The binder covers a patch of helices and loops on the reductase FabG, where oily side chains lie among polar groups and exposed backbone. It is a nanobody, with three variable loops, CDR1 to CDR3, on a supporting framework. Every structure and every effect on binding described here is computed rather than measured.

Target sequence: MIRLAAERMSAGAPNAEGERGVIVSTASIAAYDGQIGQAAYAASKGGIVGMTLPIARELARSGIRVVTIAPGIFETPMMAALPKEAQESLGKMVPFPPRLGRPAEFASLVAEIVRNPMLNGEVIRLDGAIRMAPK

Starting nanobody: ELQLVESGGGLVQAGGSLTVSCAASGRTSGIFMMGWSRQAPGKERELVAVILSDGKTFYADTVKGRFTISRDNAKNTLYLQMNSLKPEDTAMYYCAAFAYYDGFREYWGQGTQVTVSG

The two are predicted to dock like this:
């Protein structure tokens, strides 16, 4: 997927700074906070984390940046329909802010990655400092 | 992958009771909430009861006092005890699990039909 996206971007015209595109990948906080029973899954997500910088360096000659987001728990429409006390109880899992992440907050980070060329080769946890329990 | 299989649905008279079950198998680690939702014909799916990993339970107003969610961790089985059933409780009932493990994914079973007549 990344190689195919990079080939298409490399065919495009660069912008004023020489940039041809940015790839935003999604990992998982399981790469960091893996739980019992998740060894293979954590390894696969750890691979995405570990590959971010080397791939960013390889694609630099093409003017393509690579940034990875590792999101925490974000609202879905179904979770937003829960009673307020249930939403508050879920929010206690997040140290601050004590609530689920909002889709607009994820989108805001993606937009910043797109417009800020000094964000490259990095993995960003967007999770309110949540840490998954061992099980 | 985590798999959820519901059972126990059926036809019941208004005012009656029914228990539906959901057996969880496969990768069960990382679940922080499980629940039951329902979908009546032509309507959107709605969560009616949830149980968090710490055991706290929450209910939609439409079922509060009539439905009880519980979990047997030894059997990896989720239950919904439905009492004082009404015709408007008629729906396909789906088991759901919400997990960190798979990018905060929602997992759903195939559903079990509950039909309340009378």
């Amino acid at each position: 997927m990344i190689r195919l996206a990079a080939e298409r971007m490399s065919a495009g015209a660069p912008n004023a700074e020489g940039e041809r595109g940015v790839i935003v990948s999604t990992a998982s906080i399981a790469a960091y906070d893996g739980q019992i029973g998740q060894a293979a899954y954590a390894a696969s997500k750890g691979g995405i984390v570990g590959m971010t910088l080397p791939i960013a360096r390889e694609l630099a000659r093409s003017g393509i940046r690579v940034v990875t987001i590792a999101p925490g728990i974000f609202e879905t429409p179904m979770m937003a329909a829960l009673p307020k006390e249930a939403q508050e109880s879920l929010g206690k899992m997040v140290p601050f802010p004590p609530r689920l992440g909002r889709p607009a907050e994820f989108a805001s980070l993606v937009a910043e990655i797109v417009r800020n060329p000094m964000l490259n080769g990095e993995v960003i946890r967007l999770d309110g400092a949540i840490r998954m329990a061992p099980k | 992958e985590l798999q959820l299989v519901e059972s126990g649905g059926g036809l019941v008279q208004a005012g009656g009771s029914l228990t539906v079950s959901c057996a969880a198998s496969g990768r069960t680690s990382g679940i922080f909430m499980m629940g039951w939702s329902r979908q009546a014909p032509g309507k959107e799916r709605e969560l009616v009861a949830v149980i968090l990993s710490d055991g706290k339970t929450f209910y939609a107003d439409t079922v509060k006092g009539r439905f009880t969610i519980s979990r047997d961790n030894a059997k990896n089985t989720l239950y919904l005890q439905m009492n004082s059933l009404k015709p408007e409780d008629t729906a396909m009932y789906y088991c759901a699990a919400f997990a960190y493990y798979d990018g905060f994914r929602e997992y759903w079973g195939q559903g079990t039909q509950v039909t309340v007549s009378g």

Residues are numbered sequentially along each chain, not by an antibody scheme. Each mutant is built on and compared with the template, the best design so far, beginning with the starting nanobody.

## Mutant 1: Y101L and F104Y

Problem: What happens if CDR3 trades one ring for leucine, Y101L, and adds a hydroxyl to another, F104Y?

Solution: Predicted binding stays about the same, and the template stands. Leucine keeps the old tyrosine's contact with target Y41 but loses target Q38. Binder residue 104 leaves target I73 for T76 and M79, hydrogen bonding to T76. A new hydrogen bond need not bring a net gain.

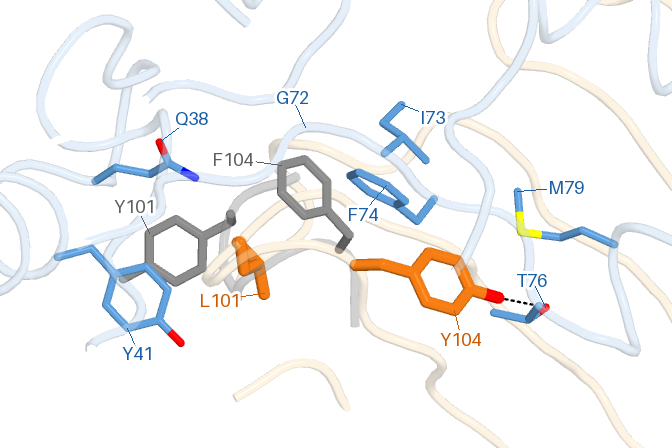
Y101L and F104Y, with old side chains gray, new ones orange, and target residues including Q38, Y41, I73 and T76 blue. Only one of the repeated predictions is pictured each time, with dashes for its possible hydrogen bonds; the text follows the consensus of the predictions, so the two can differ.

## Mutant 2: Y100Q

Problem: How does Y100Q, replacing a CDR3 ring with a flexible amide, affect the design?

Solution: It leaves modelled binding essentially unchanged and is not kept. Tyrosine rests against target I73 and M132, whereas glutamine only grazes these and Q38. The ring's packing seems to contribute little in this template.

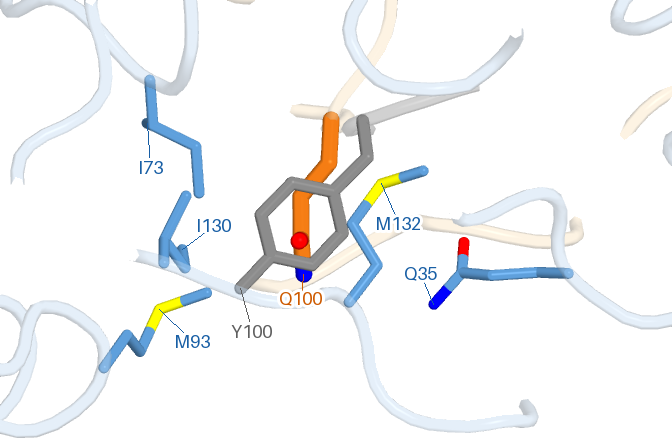
Y100Q beside target Q35, I73, M93 and M132.

## Mutant 3: M33L

Problem: What does M33L do, putting a branched hydrophobic side chain in CDR1?

Solution: No real change in binding is predicted, so methionine stays. It touches target L82 and L90, while leucine touches M79 instead, and binder L52 loses target S89. One oily contact plausibly substitutes for another.

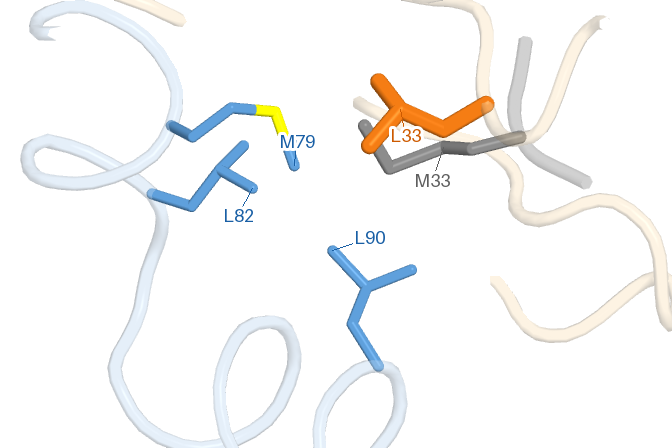
M33L among target M79, L82 and L90.

## Mutant 4: F58N

Problem: Suppose CDR2 takes a small polar residue through F58N. What follows?

Solution: The mutation is predicted to impair binding and is dropped. Phenylalanine lies against target E85, A86 and S89. The mutant cannot be placed reliably, so its contacts are unknown, but asparagine probably fails to replace the ring's broad packing surface.

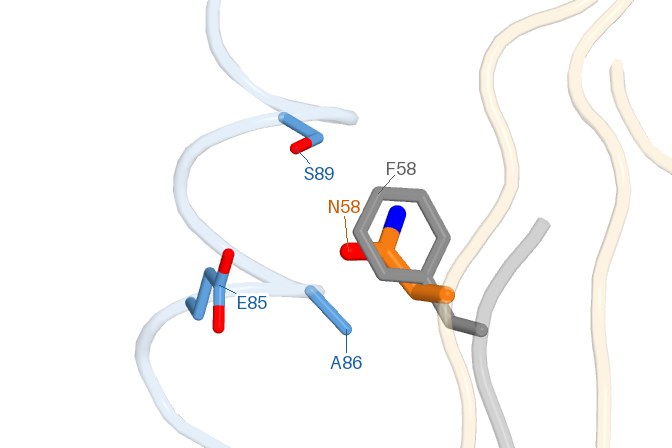
F58N with target E85, A86 and S89.

## Mutant 5: F58N, Y101R and F104I

Problem: What if F58N comes with Y101R and F104I in CDR3?

Solution: This combination is also predicted to impair binding, leaving the template in place. It removes rings that touch the target at E85, A86 and S89, at Q38 and Y41, and at I73. No dependable model of the complex emerges. F58N could explain the loss, but the effects of its companions cannot be separated.

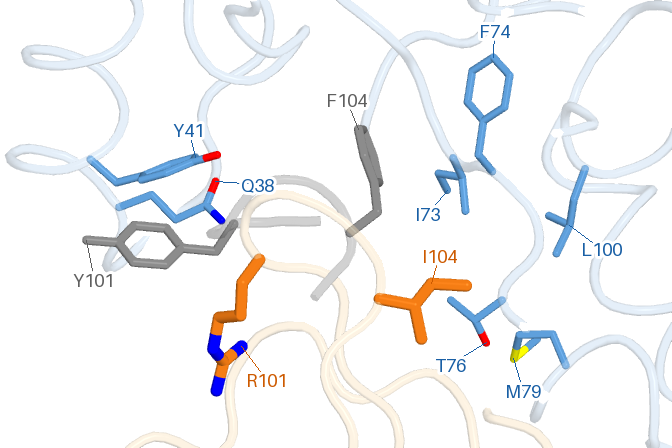
F104I and Y101R near target Q38, Y41, I73 and T76.

## Mutant 6: F104Y

Problem: What does F104Y do on its own?

Solution: Computed binding is much as before, and phenylalanine stays. The ring again moves from target I73 to T76 and M79, this time without a hydrogen bond. Binder D102 gains contact with target Y41, while binder E106 loses its hydrogen bond to target T76. These changes may cancel.

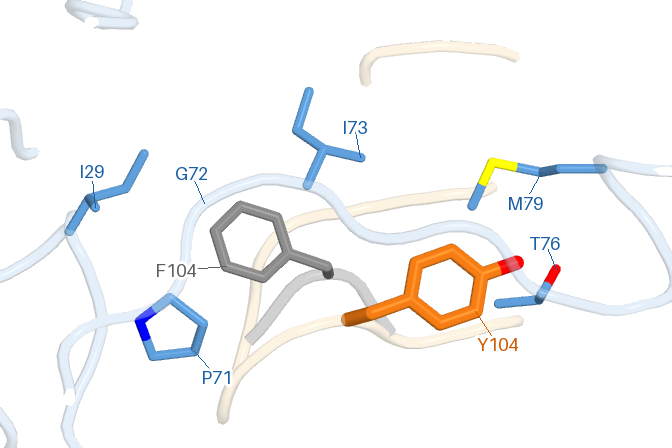
F104Y alongside target I73, T76 and M79.

## Mutant 7: Y101G

Problem: Y101G removes a CDR3 side chain altogether. What do you expect?

Solution: It is predicted to improve binding, and this mutant becomes the template. Tyrosine packs against target Q38 and Y41; glycine instead uses its backbone to hydrogen bond with target S28. Elsewhere, binder R27 reaches target Y41, binder Y100 reaches target M93, and binder F104 reaches target F106. Glycine takes little room and allows unusual backbone angles, which probably lets the loop settle differently against the surface.

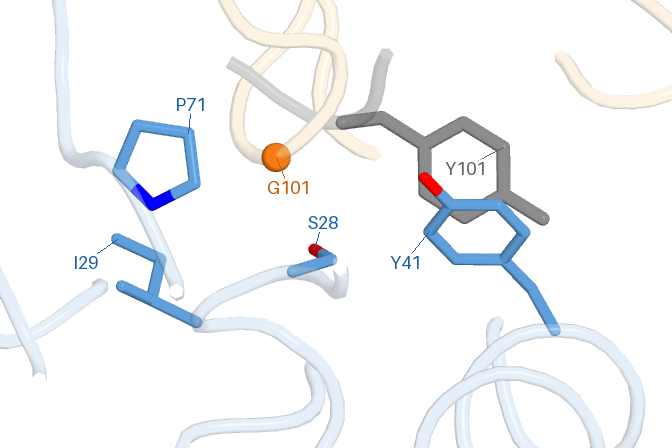
Y101G near target S28, I29 and Y41, with the old binder laid onto the new pose.

## Mutant 8: A99D and F104L

Problem: How does the new template respond to A99D and F104L, adding a charge and removing a ring in CDR3?

Solution: Predicted binding holds roughly level, and neither mutation is kept. Binder residue 99 makes no lasting target contact in either form. At binder position 104, phenylalanine sits against target F74, P103 and F106, whereas leucine lies on T76 and M79. Among other shifts, binder D102 gains a salt bridge to target K45 while binder R27 loses target Y41, suggesting an even trade.

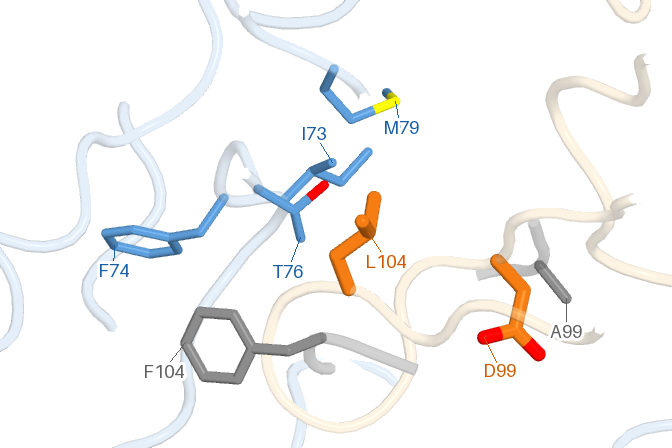
F104L and A99D with target F74, T76 and M79, the old binder superimposed on the new pose.

## Mutant 9: M33V, D102G and F104L

Problem: What comes of shrinking three side chains through M33V, D102G and F104L?

Solution: Together they are predicted to impair binding, so the template is unchanged. Valine keeps target L90 but loses M79 and L82. Glycine hydrogen bonds to target Y41, as aspartate does, using its backbone. Leucine again leaves the target F74 patch for T76 and M79. Binder Y100 gains hydrogen bonds, but binder F32 loses target M79 and L90. Thinner CDR1 packing may be the cost, though no mutation is isolated.

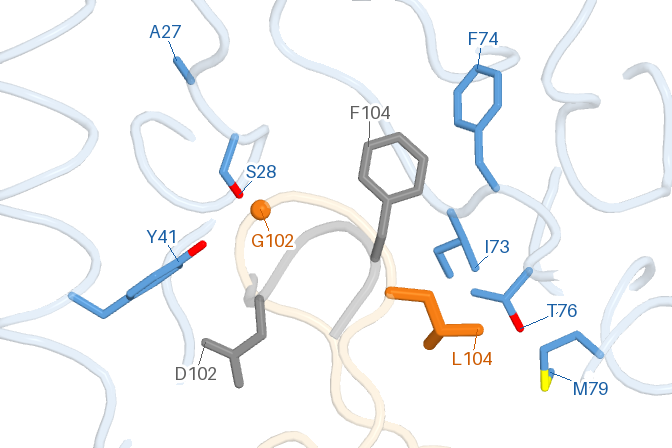
F104L and D102G near target Y41, F74, T76 and M79, with the old binder laid onto the new pose.

## Mutant 10: L52F, F98D and D102G

Problem: Now CDR2 gains a ring, L52F, while CDR3 takes F98D and D102G. Which way does this go?

Solution: The set is predicted to improve binding, and all three enter the template. Binder F52 touches target L90, where leucine touches both S89 and L90. Binder residue 98 gives up packing against target M78 and M79 to hydrogen bond with T76, whose hydroxyl suits a carboxylate. Binder G102 loses the aspartate's hydrogen bond to target Y41, but binder S29 gains one to that residue's backbone. This comparison alone cannot divide the credit.

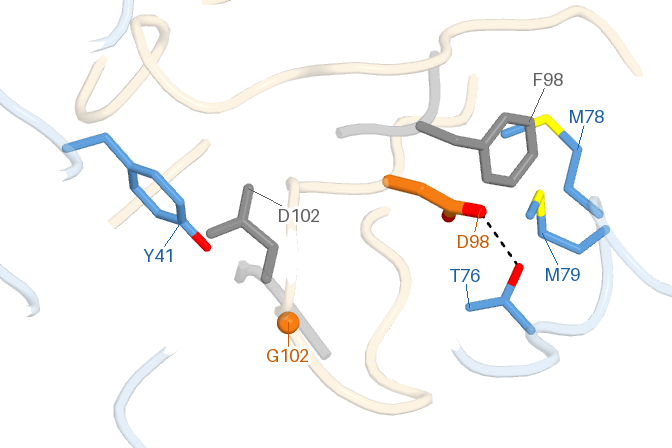
F98D and D102G with target Y41, T76, M78 and M79.

## Mutant 11: F52L

Problem: What happens when F52L alone restores the original CDR2 leucine?

Solution: The reversal is predicted to impair binding greatly, so F52 stays. Phenylalanine leans on target L90, while leucine merely brushes S89. Despite some new packing elsewhere, hydrogen bonds vanish between binder S29 and target Y41 and between binder Y100 and target S28. The larger ring appears to support this template's whole arrangement.

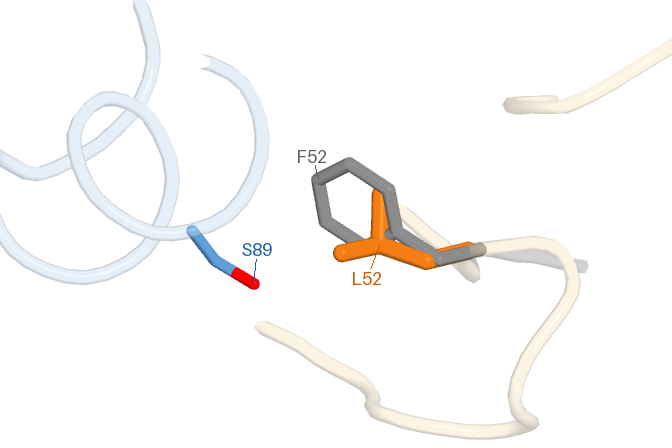
F52L beside target S89, with the old binder overlaid on the new pose.

## Mutant 12: D98F

Problem: And if D98F alone restores the CDR3 phenylalanine?

Solution: A large impairment of binding is predicted, and D98 remains. The aspartate's hydrogen bond to target T76 is one that a phenyl ring cannot make, and the mutant has no trustworthy placement. Phenylalanine fits in earlier templates, so the need for aspartate probably depends on the surrounding mutations.

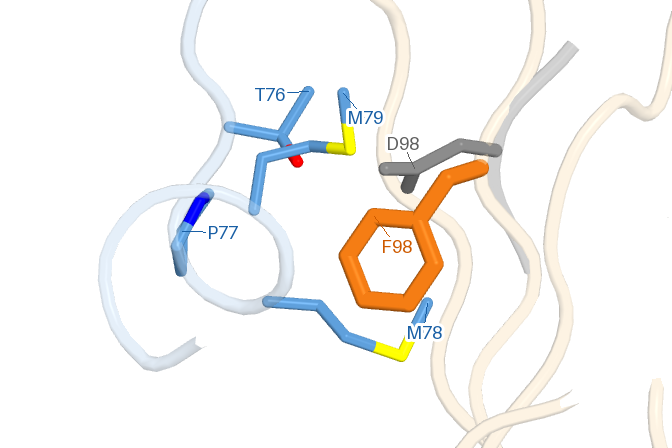
D98F near target T76, P77, M78 and M79, with the mutant laid onto the template's pose.

## Mutant 13: F104L

Problem: So far F104L has appeared only in company. How does it fare alone?

Solution: Here it is predicted to improve binding, and it is carried forward. Leucine retains the phenylalanine's contacts with target P103 and F106 and adds F74, while binder F32 regains target L90. Its branched shape may fit this hydrophobic patch better than a flat ring. In mutants 8 and 9 the same leucine lies elsewhere, a reason to retest mutations once the template changes.

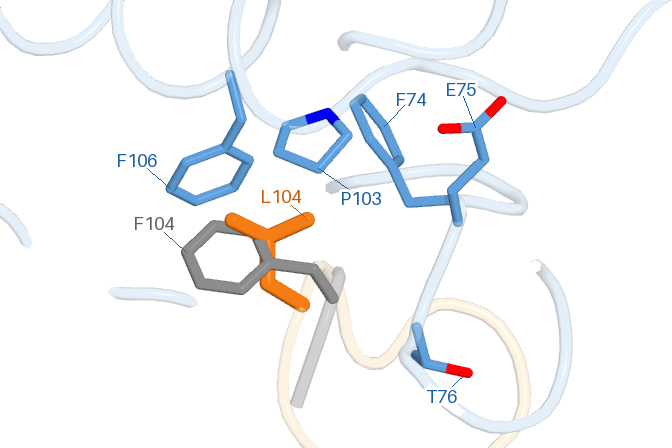
F104L against target F74, P103 and F106.

## Mutant 14: D98F

Problem: With binder L104 in place, what does D98F do?

Solution: Once more it is predicted to impair binding severely, and it is rejected. The side chain that hydrogen bonds to target T76 is gone, and the mutant's position on the target is again uncertain. The preference for aspartate thus holds with either phenylalanine or leucine at binder position 104.

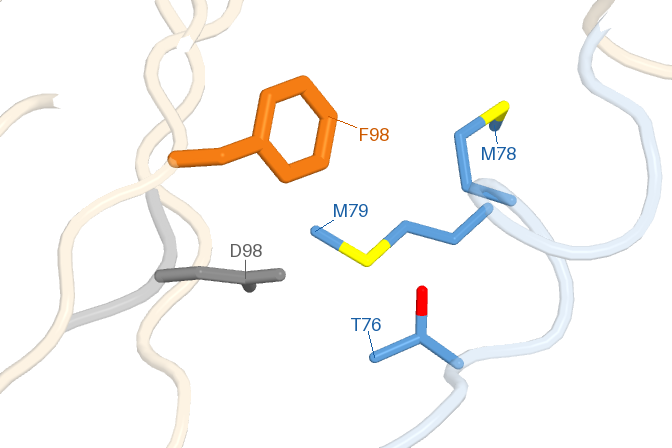
D98F with target T76, M78 and M79.

## Mutant 15: F58N

Problem: How does F58N behave in the present template?

Solution: It is predicted to impair binding here too, so F58 is retained. The ring covers target A86, whereas asparagine touches P83 instead. A nonpolar face probably suits the alanine's methyl group, consistent with the earlier result for this mutation.

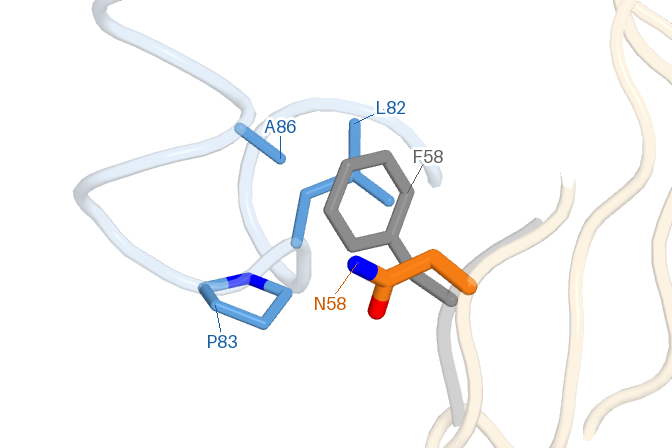
F58N near target L82, P83 and A86.

## Mutant 16: M33E and Y100F

Problem: What results when M33E adds a charge to CDR1 and Y100F removes a hydroxyl from CDR3?

Solution: The pair is predicted to impair binding and is set aside. Glutamate touches target M78 and M79 just as methionine does. Binder F100 keeps the backbone hydrogen bonds to target S28 and Y41, and trades packing against I73 for A30, Q38 and Y41. Binder F32 loses target L90, and binder F58 slips off target A86. Placing a charge against oily methionines is a plausible penalty, but Y100F may contribute.

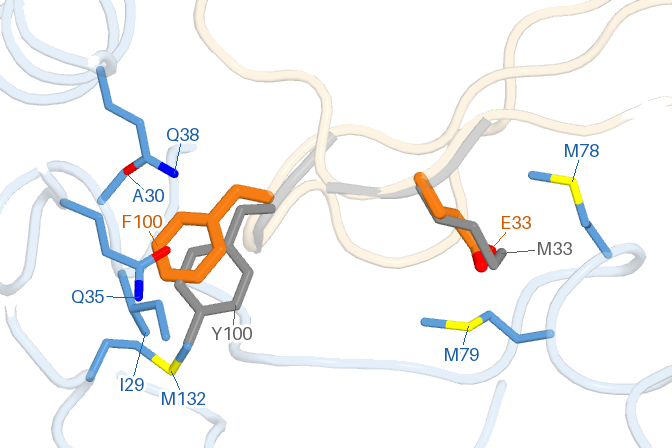
Y100F and M33E with target I29, Q38, M78, M79 and M132.

## Mutant 17: M33V and A99D

Problem: What about pairing M33V in CDR1 with A99D in CDR3?

Solution: An improvement in binding is predicted, and both join the template. Valine keeps the methionine's contact with target M78 but loses M79. Aspartate, like alanine, lies against target Y41. Binder R27 gains target Y41, while binder F32 loses target L90. These contacts do not clearly explain the gain, and neither mutation can claim it alone.

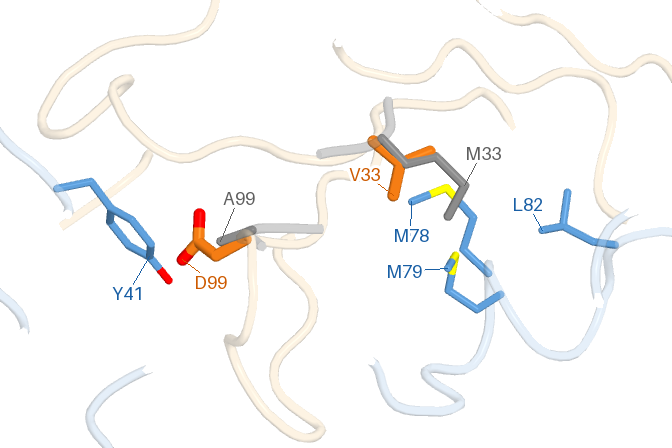
M33V and A99D among target Y41, M78, M79 and L82.

## Mutant 18: R27I and Y100N

Problem: What follows if R27I removes a CDR1 charge while Y100N puts a short amide in CDR3?

Solution: These mutations are predicted to impair binding, and the template stands. Isoleucine touches target Y41, as arginine does. Asparagine keeps the backbone hydrogen bonds and adds bonds to target Q35 and Q38. However, it loses the tyrosine's packing against target I29, A30, Q35 and M132, and its hydrogen bond to the D33 backbone. The ring may matter more here than in the starting design, although R27I could share the blame.

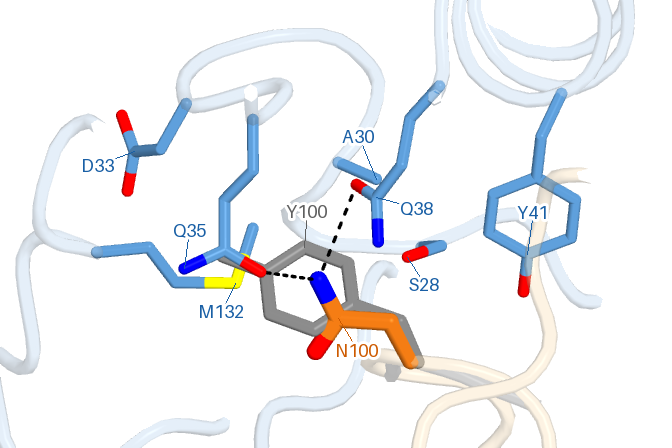
Y100N near target S28, D33, Q35, Q38 and M132.

## What this target wants

The best design overall is mutant 17, which carries M33V, L52F, F98D, A99D, Y101G, D102G and F104L. Together these are predicted to improve binding greatly over the start, and the interface is modelled with confidence.

Final sequence: ELQLVESGGGLVQAGGSLTVSCAASGRTSGIFVMGWSRQAPGKERELVAVIFSDGKTFYADTVKGRFTISRDNAKNTLYLQMNSLKPEDTAMYYCAADDYGGGLREYWGQGTQVTVSG

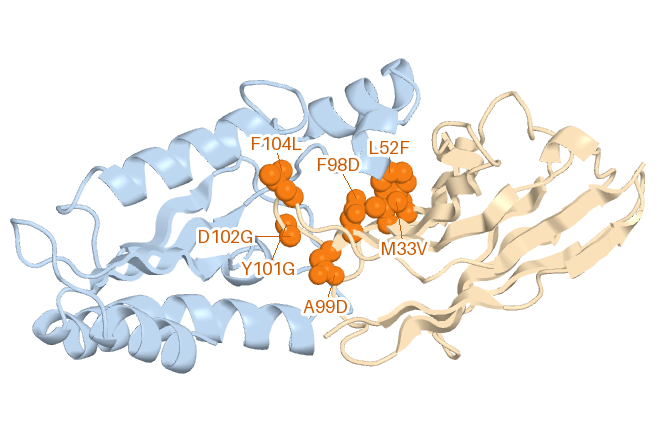
The final complex, with the target pale blue, the binder pale orange, and side chains that differ from the start as orange spheres.

The predictions favor a CDR3 that brings its backbone to the target. Glycine at binder position 101 hydrogen bonds to target S28, and the backbone of binder Y100 bonds to target S28 and Y41 while its ring packs nearby. In this arrangement they favor aspartate at binder position 98, joining binder E106 in hydrogen bonding to target T76, and leucine at 104 against target F74, P103 and F106.

Along the target's stretch from M78 to L90, the predictions favor hydrophobic cover: phenylalanines at binder positions 52 and 58, supported by binder F32, V33, L47 and V50. The evidence for binder V33, D99 and G102 comes only from combinations.

The clearest changes to avoid in the binder, as modelled, are restoring phenylalanine at 98, shrinking F52 to leucine and replacing F58 with asparagine. A charge at position 33 and a short polar side chain at 100 also look unfavorable in the later templates, though neither is tested alone there.